Substitutions in a nanobody against an Alicyclobacillaceae lipoyl-binding domain protein

The starting design was a 112-residue nanobody (VHH), modelled against a lipoyl-binding domain-containing protein from Alicyclobacillaceae. All structures and outcomes here were inferred from predictions of the interface, and none was measured.

Target: MDVVLPPLGEHVEACVLTQWLKQVGEVVAMDEPLVEVTTDKVTVEVPAECAGVIRELLVQPGDTVRPGQVICRIDPAGIR

Starting nanobody: EVQLVESGGGLVQAGGSLRLSCVASGITIKNDNMAWYRQPPGNERDWVATIAEDFTFYADSVKGRFTVSRDNAKNTLYLQMNSLEPEDTATYYCWDQRNRIWGQGTLVTVSS

In silico complex, binder last:
Amino acid sequence: MDVVLPPLGEHVEACVLTQWLKQVGEVVAMDEPLVEVTTDKVTVEVPAECAGVIRELLVQPGDTVRPGQVICRIDPAGIR
Amino acid sequence: EVQLVESGGGLVQAGGSLRLSCVASGITIKNDNMAWYRQPPGNERDWVATIAEDFTFYADSVKGRFTVSRDNAKNTLYLQMNSLEPEDTATYYCWDQRNRIWGQGTLVTVSS
């Protein structure tokens, strides 16, 4: 399942991924903090929109990311 | 004191099998999300398998060959490795998600 960066507010078109809060192979729950991103000097934790095992992290810390961009892949396989 | 101790590594020929064990002390692993990782010589640590409740997950490179399981009575996580290939050569680490702790690792060497 592809996980995208959600809209982060009015007029936010890009931000920097500052750190992943999870690693590949780790189980994540819905709404659990997944990744930290930084916009115009505001840092936010983005929650997971699905539960499952993280299979891939597609963006590295320091990279620019945009709302709608696929940032990781999660295998849901029955995880609540 | 919380510890994870891996064992069962060794030298095995391609096509062979090994079972790794990870014994936990200081915690009960029954409800923990746990995983195996491996670090091939000169490379980064790679994910191998995860167990969460009754669900198991595998990296594509090991699916169908490896099986993760646990024995709650022995507080032990297992990795059954079948049809071993030279590319499986690595130090294998047990990891407990809740406590975010690693074991010390057990070396598996698969010869051709």

Numbering is sequential along each chain, with no antibody scheme. The nanobody sat across a patch of strands and loops. Its framework Trp47 lay on target Val24, Gly25, Val53 and Arg55, while its Tyr37 hydrogen-bonded to target Gln23 and Val24, and its Asp60 formed a salt bridge with target Arg55. CDR1 touched target Val27, CDR2 stretched from target Gly25 to the C-terminal tail, and CDR3 gathered around target Glu26. Each step was compared with the parent, meaning the best design up to then.

Step 1. Y58Q replaced a CDR2 tyrosine whose backbone hydrogen-bonded to target Arg55. The model said this strengthened the interface, and the variant became the parent. Gln58 kept the bond, as a main-chain contact needs no particular side chain. Binder Lys63 also no longer sat near target Arg55, so the benefit may have come indirectly, from less repulsion between positive charges.

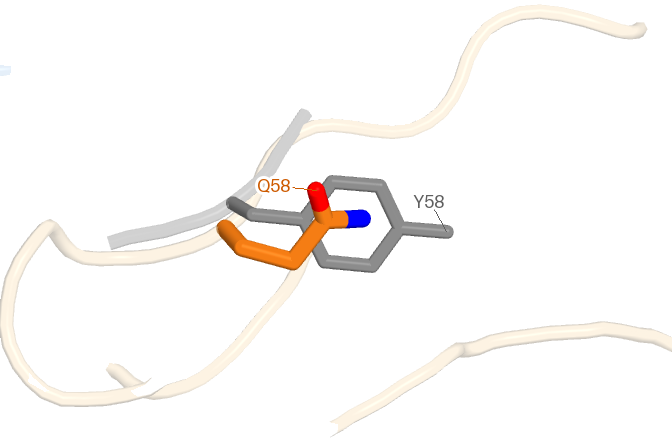
Y58Q, with the old side chain gray and the new one orange; target residues, blue in these close-ups, are too distant to appear here. In every panel, a dashed line is a polar contact in that particular model; the text follows the consensus of the predictions, so the two can differ.

Step 2. F55D swapped out a CDR2 phenylalanine that rested on target Gly78. With this substitution the predicted affinity rose, and it was carried forward. Asp55 only grazed target Ala77 and Gly78, so no new bond explained the gain. Possibly the large ring had been an awkward fit beside the target's tail.

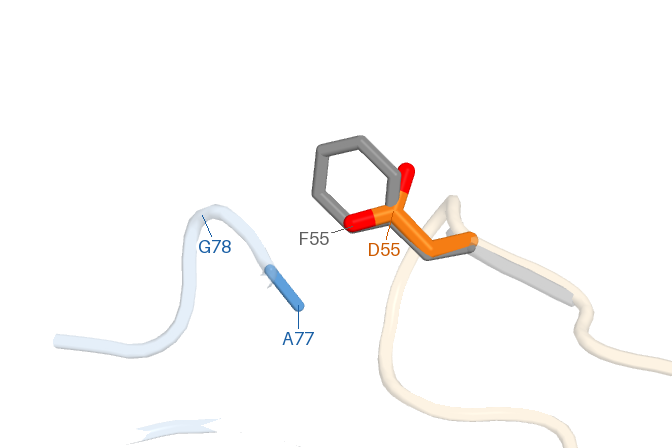
F55D beside target Ala77 and Gly78.

Step 3. A52V and R100I were made together. In CDR2, Ala52 had brushed target Val27 and Ile79; in CDR3, Arg100 had a salt bridge to target Glu26 but also lay near the like-charged target Lys22. Given both, the binder was expected to bind far worse, and the parent stayed. The model could not place the variant reliably. Crowding by valine and loss of the salt bridge were both plausible causes, and this step could not separate them.

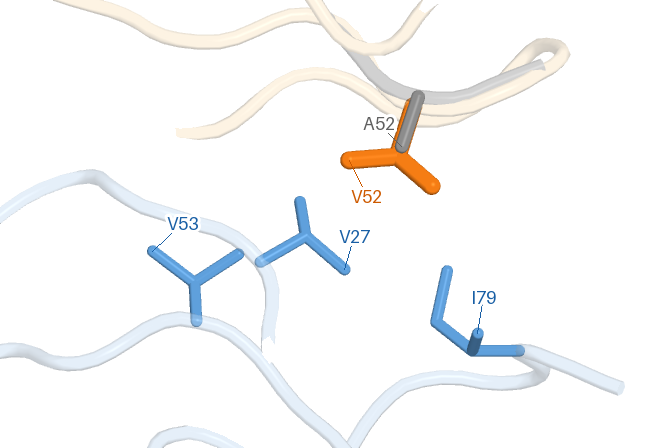
A52V overlaid on the parent's pose, with target Val27, Val53 and Ile79.

Step 4. T50H changed the CDR2 threonine that hydrogen-bonded to the backbone of target Gly25. The computed binding call was a large loss, so the substitution was dropped. No dependable pose emerged. An imidazole ring can form hydrogen bonds, but it was probably too big for a spot so close to the target's main chain.

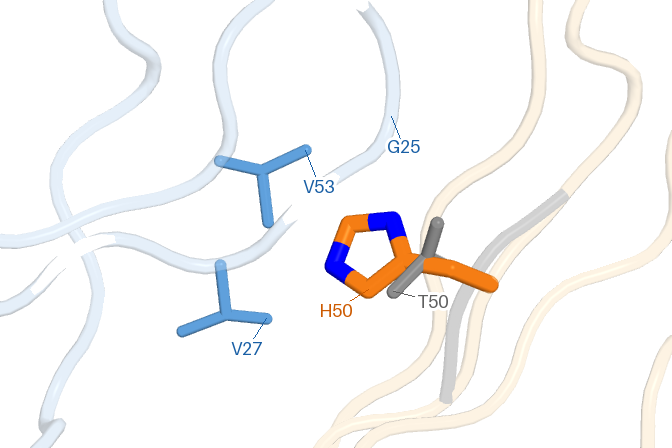
T50H overlaid on the parent's pose, with target Gly25, Val27 and Val53.

Step 5. T50I put isoleucine in place of the same threonine, the partner of target Gly25. The model said this greatly weakened the interface, and the parent was kept. Again the docking was uncertain. Isoleucine shares threonine's branching but is larger and has no hydroxyl, suggesting that branching alone was not enough.

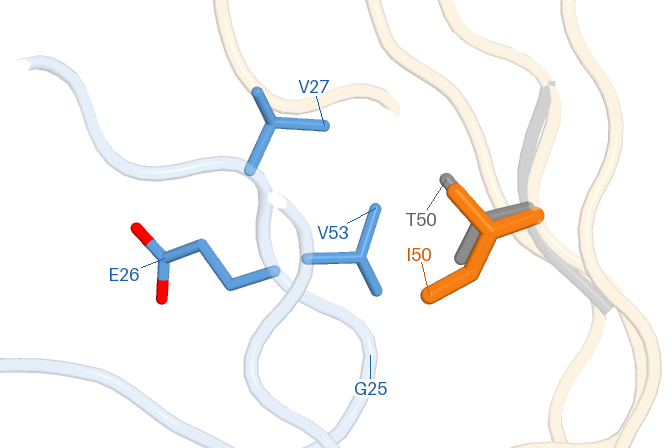
T50I overlaid on the parent's pose, with target Gly25, Glu26, Val27 and Val53.

Step 6. N33Q and F57H altered CDR1 Asn33, which lay against target Val27, and CDR2 Phe57, which covered target Val53, Asp75 and Ala77. With the pair, the predicted affinity fell, and neither was retained. The nanobody docked differently: Gln33 met target Gln69 and Val70, and His57 met target Asp2 and Val4. A smaller, more polar ring may have held the original patch less well, although the glutamine could also have caused the move.

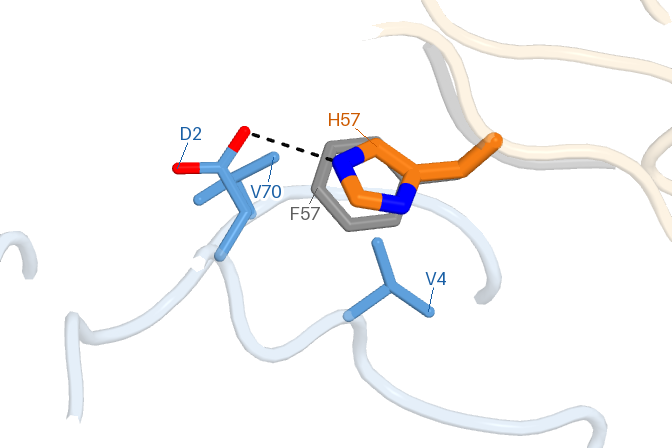
F57H with target Asp2, Val4 and Val70, the parent being overlaid on the variant's pose.

Step 7. D55N and F57W were both in CDR2, where Asp55 had skimmed target Ala77 and Gly78, and Phe57 had sat on target Val53, Asp75 and Ala77. With these the binder was predicted to bind much worse, and the parent stood. Asn55 just reached target Ile79, while Trp57 kept the phenylalanine's partners and added a hydrogen bond to the backbone of target Asp75. Those contacts did not account for the drop.

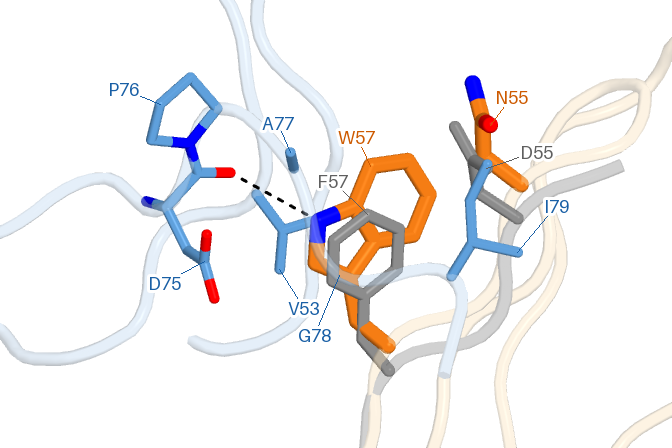
D55N and F57W with target Val53 and the stretch from Asp75 to Ile79.

Step 8. A52F enlarged the CDR2 alanine that lightly touched target Val27 and Ile79. The modelled binding call was a heavy loss, and alanine was kept. Phe52 did pack against target Val27 and Ala77, but the ring presumably cost more in overall fit than it supplied in contact. A shortage of room would also agree with the valine in step 3.

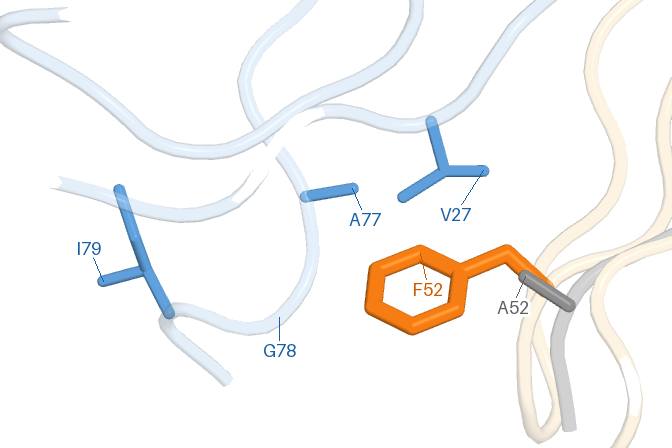
A52F with target Val27, Ala77, Gly78 and Ile79.

Step 9. T50N offered an amide in place of the CDR2 threonine bonded to target Gly25. The model said the interface was much weaker, so the parent remained. The variant had no trustworthy pose. Since histidine, isoleucine and asparagine had all fared badly, the site seemed to need threonine's particular combination of compact shape and hydroxyl position, beyond polarity alone.

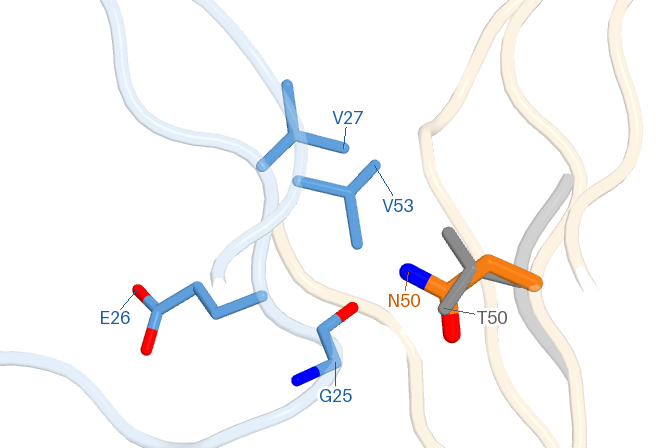
T50N overlaid on the parent's pose, with target Gly25, Glu26, Val27 and Val53.

Step 10. D55L replaced the CDR2 aspartate at the fringe of target Ala77 and Gly78. With leucine, the predicted affinity stayed about where it was, and the parent was not replaced. Leu55 leaned on target Gly78. An uncharged side chain doing as well suggested that the gain in step 2 owed more to removing phenylalanine than to adding a charge.

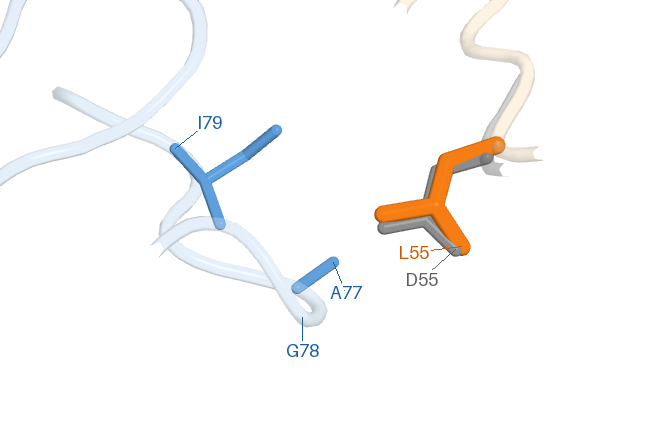
D55L with target Ala77, Gly78 and Ile79.

Step 11. F57W was paired with W95Y. Phe57 in CDR2 had covered target Val53, Asp75 and Ala77, and Trp95 in CDR3 had rested on target Glu26. Given both, the binder was expected to bind better, and this became the parent. Trp57 extended the packing to target Gly78 and hydrogen-bonded to the backbone of target Asp75 and Ala77. Tyr95 stayed on target Glu26 and hydrogen-bonded to it and to target Gln23. Binder Thr50 now touched target Val53, and binder Thr56 paired backbones with target Ile79, while the bond from binder Tyr37 to target Gln23 and the salt bridge from binder Arg100 disappeared. Rings that both pack and hydrogen-bond plausibly suited these partly polar surfaces. Neither substitution could be credited alone, especially as F57W had been part of a large loss in step 7.

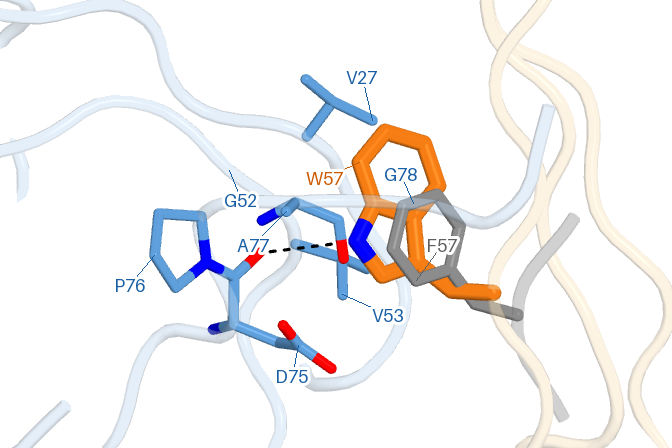
F57W with target Val27, Gly52, Val53 and Asp75 through Gly78.

Step 12. N33F and T56Y placed aromatics at CDR1 Asn33, which contacted target Val27, and CDR2 Thr56, which hydrogen-bonded to the backbone of target Ile79. The predicted binding call was a large loss, and both were discarded. Phe33 still met target Val27, but Tyr56 lost the hydrogen bonds and only brushed target Gly78, Ile79 and Arg80. Added bulk at either position may have disturbed the fit.

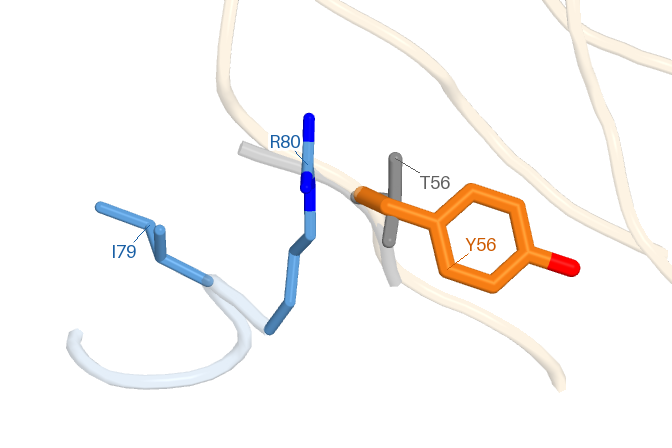
T56Y with target Ile79 and Arg80.

Step 13. W57N and Q58D changed neighbors in CDR2. Trp57 had spanned target Val53, Asp75, Ala77 and Gly78, and the backbone of Gln58 had bonded to target Arg55. The model said the pair weakened the interface severely, leaving the parent in place. Asp58 kept the backbone bond. Asn57 touched target Val53 and hydrogen-bonded to target Arg55 and Asp75, but no longer reached target Ala77 or Gly78. Binder Thr50 also lost target Val53, and binder Thr56 its backbone pairing. The polar bonds probably could not replace the indole's broad surface, though Asp58 may have contributed.

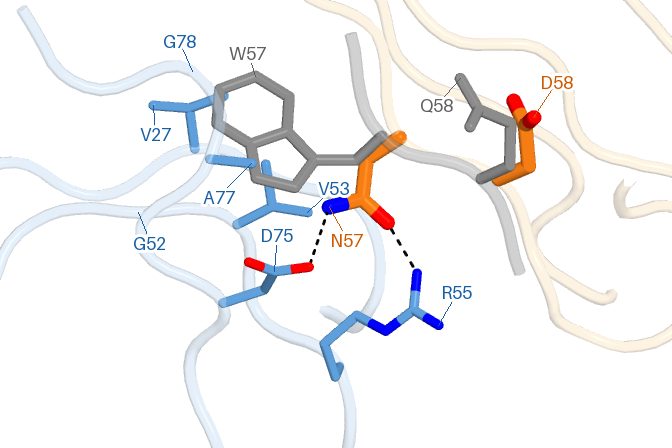
W57N and Q58D with target residues including Val53, Arg55, Asp75 and Ala77.

Step 14. Y95G removed the CDR3 side chain that lay on target Glu26 and hydrogen-bonded to it and to target Gln23. With glycine, the computed affinity fell, and tyrosine stayed. Gly95 made no consistent contact. Binder Arg100 no longer sat near target Lys22, but any relief from that repulsion was apparently outweighed by losing the ring and its hydroxyl.

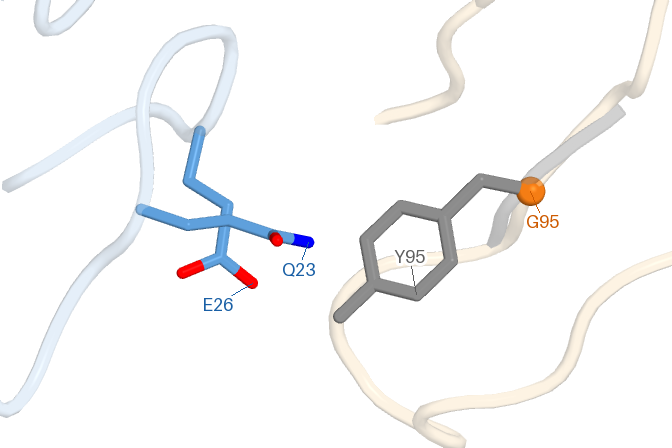
Y95G with target Gln23 and Glu26.

Step 15. D54N neutralized a CDR2 aspartate in slight contact with target Ile79 and Arg80. Given this, the binder was predicted to bind much as before, so the parent was kept. Asn54 still grazed target Arg80. Nearby contacts were traded: binder Thr56 lost its backbone pairing, while binder Asp55 gained packing on target Ala77 and a bond to the backbone of target Gly78. The charge at binder position 54 seemed to matter little.

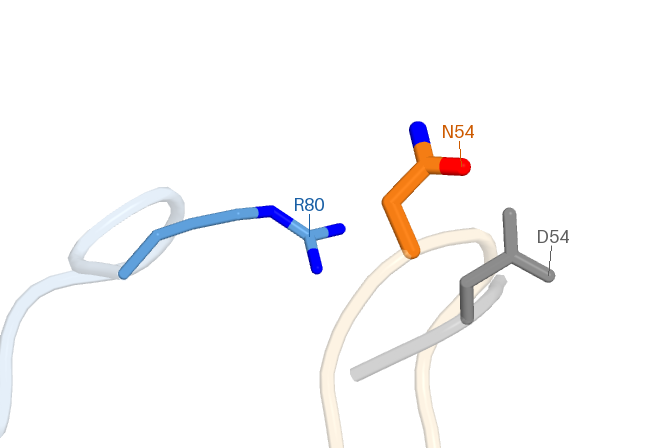
D54N with target Arg80.

Step 16. T56D replaced the CDR2 threonine that hydrogen-bonded to the backbone of target Ile79. The modelled binding call was essentially no change, and the parent remained. Asp56 had no lasting contact, and binder Trp57 lost its packing on target Gly78 and its bond to target Asp75. Binder Asp55 again picked up target Ala77 and Gly78, perhaps compensating. The Ile79 bonds thus looked dispensable, and their loss alone was unlikely to explain step 12.

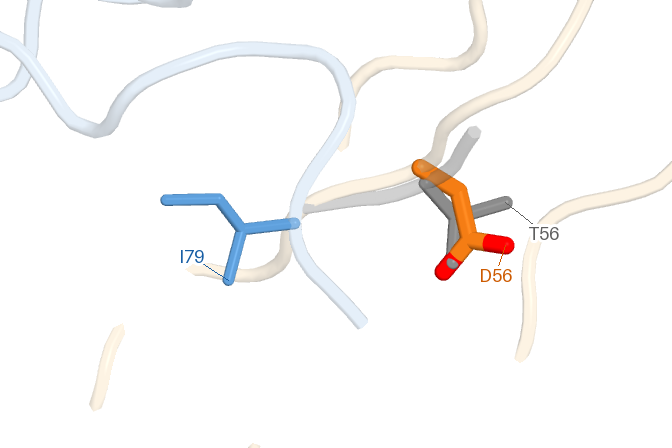
T56D with target Ile79.

Step 17. W57K and Q97R introduced positive charges. Trp57 in CDR2 had covered target Val53, Asp75, Ala77 and Gly78, while Gln97 in CDR3 had lain on target Glu26 and Val27, bonding to the latter's backbone. The model said the pair weakened the interface drastically, and it was not adopted. No convincing pose was found. Despite the nearby target acids, long charged side chains were probably poor replacements for close packing and backbone bonds, though either substitution could have been responsible.

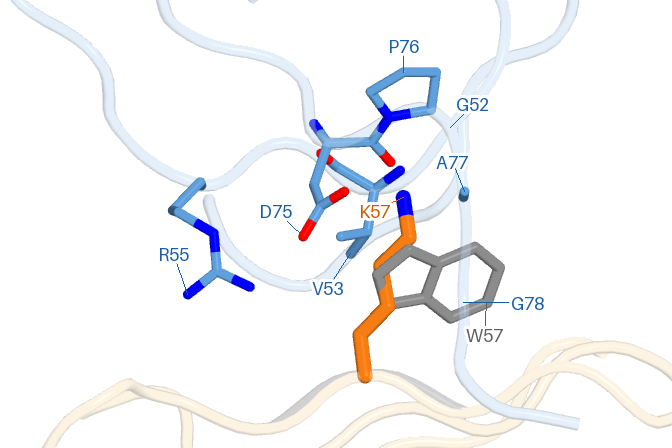
W57K overlaid on the parent's pose, with target residues including Val53, Arg55, Asp75 and Ala77.

The best design overall came from step 11 and carried F55D, F57W, Y58Q and W95Y. It was predicted to bind far better than the start, with moderate confidence in the modelled interface.

Final nanobody: EVQLVESGGGLVQAGGSLRLSCVASGITIKNDNMAWYRQPPGNERDWVATIAEDDTWQADSVKGRFTVSRDNAKNTLYLQMNSLEPEDTATYYCYDQRNRIWGQGTLVTVSS

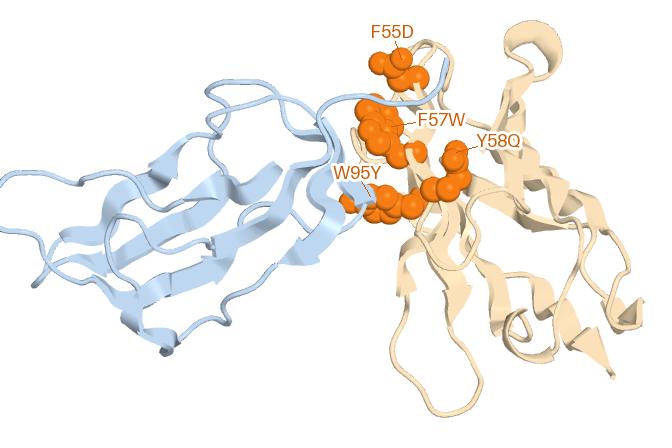
The final complex, with the target pale blue, the binder pale orange and the side chains that differ from the start as orange spheres.

For this target, the predictions favored close packing combined with hydrogen bonds to its exposed backbone. That meant threonine at binder position 50 against target Gly25, a small alanine at 52, a large aromatic at 57 over target Val53, Asp75 and Ala77, and an aromatic at 95 against target Glu26. Trp57 with Tyr95 was the best pairing tried, and glutamine was preferred to tyrosine at 58. Binder Tyr37, Trp47 and Asp60 held the patch around target Val24 and Arg55 but were never varied, while binder Asn33 and Gln97, on target Val27, changed only in pairs that lost ground.

Binder positions 54 to 56, facing the target's tail, were more forgiving, accepting asparagine at 54, aspartate or leucine at 55, and aspartate at 56. The predictions argued against replacing binder Thr50, adding bulk at 52, keeping phenylalanine at 55 or stripping the side chain from 95. Less certainly, because those substitutions came in pairs, they also disfavored smaller polar or charged residues at 57.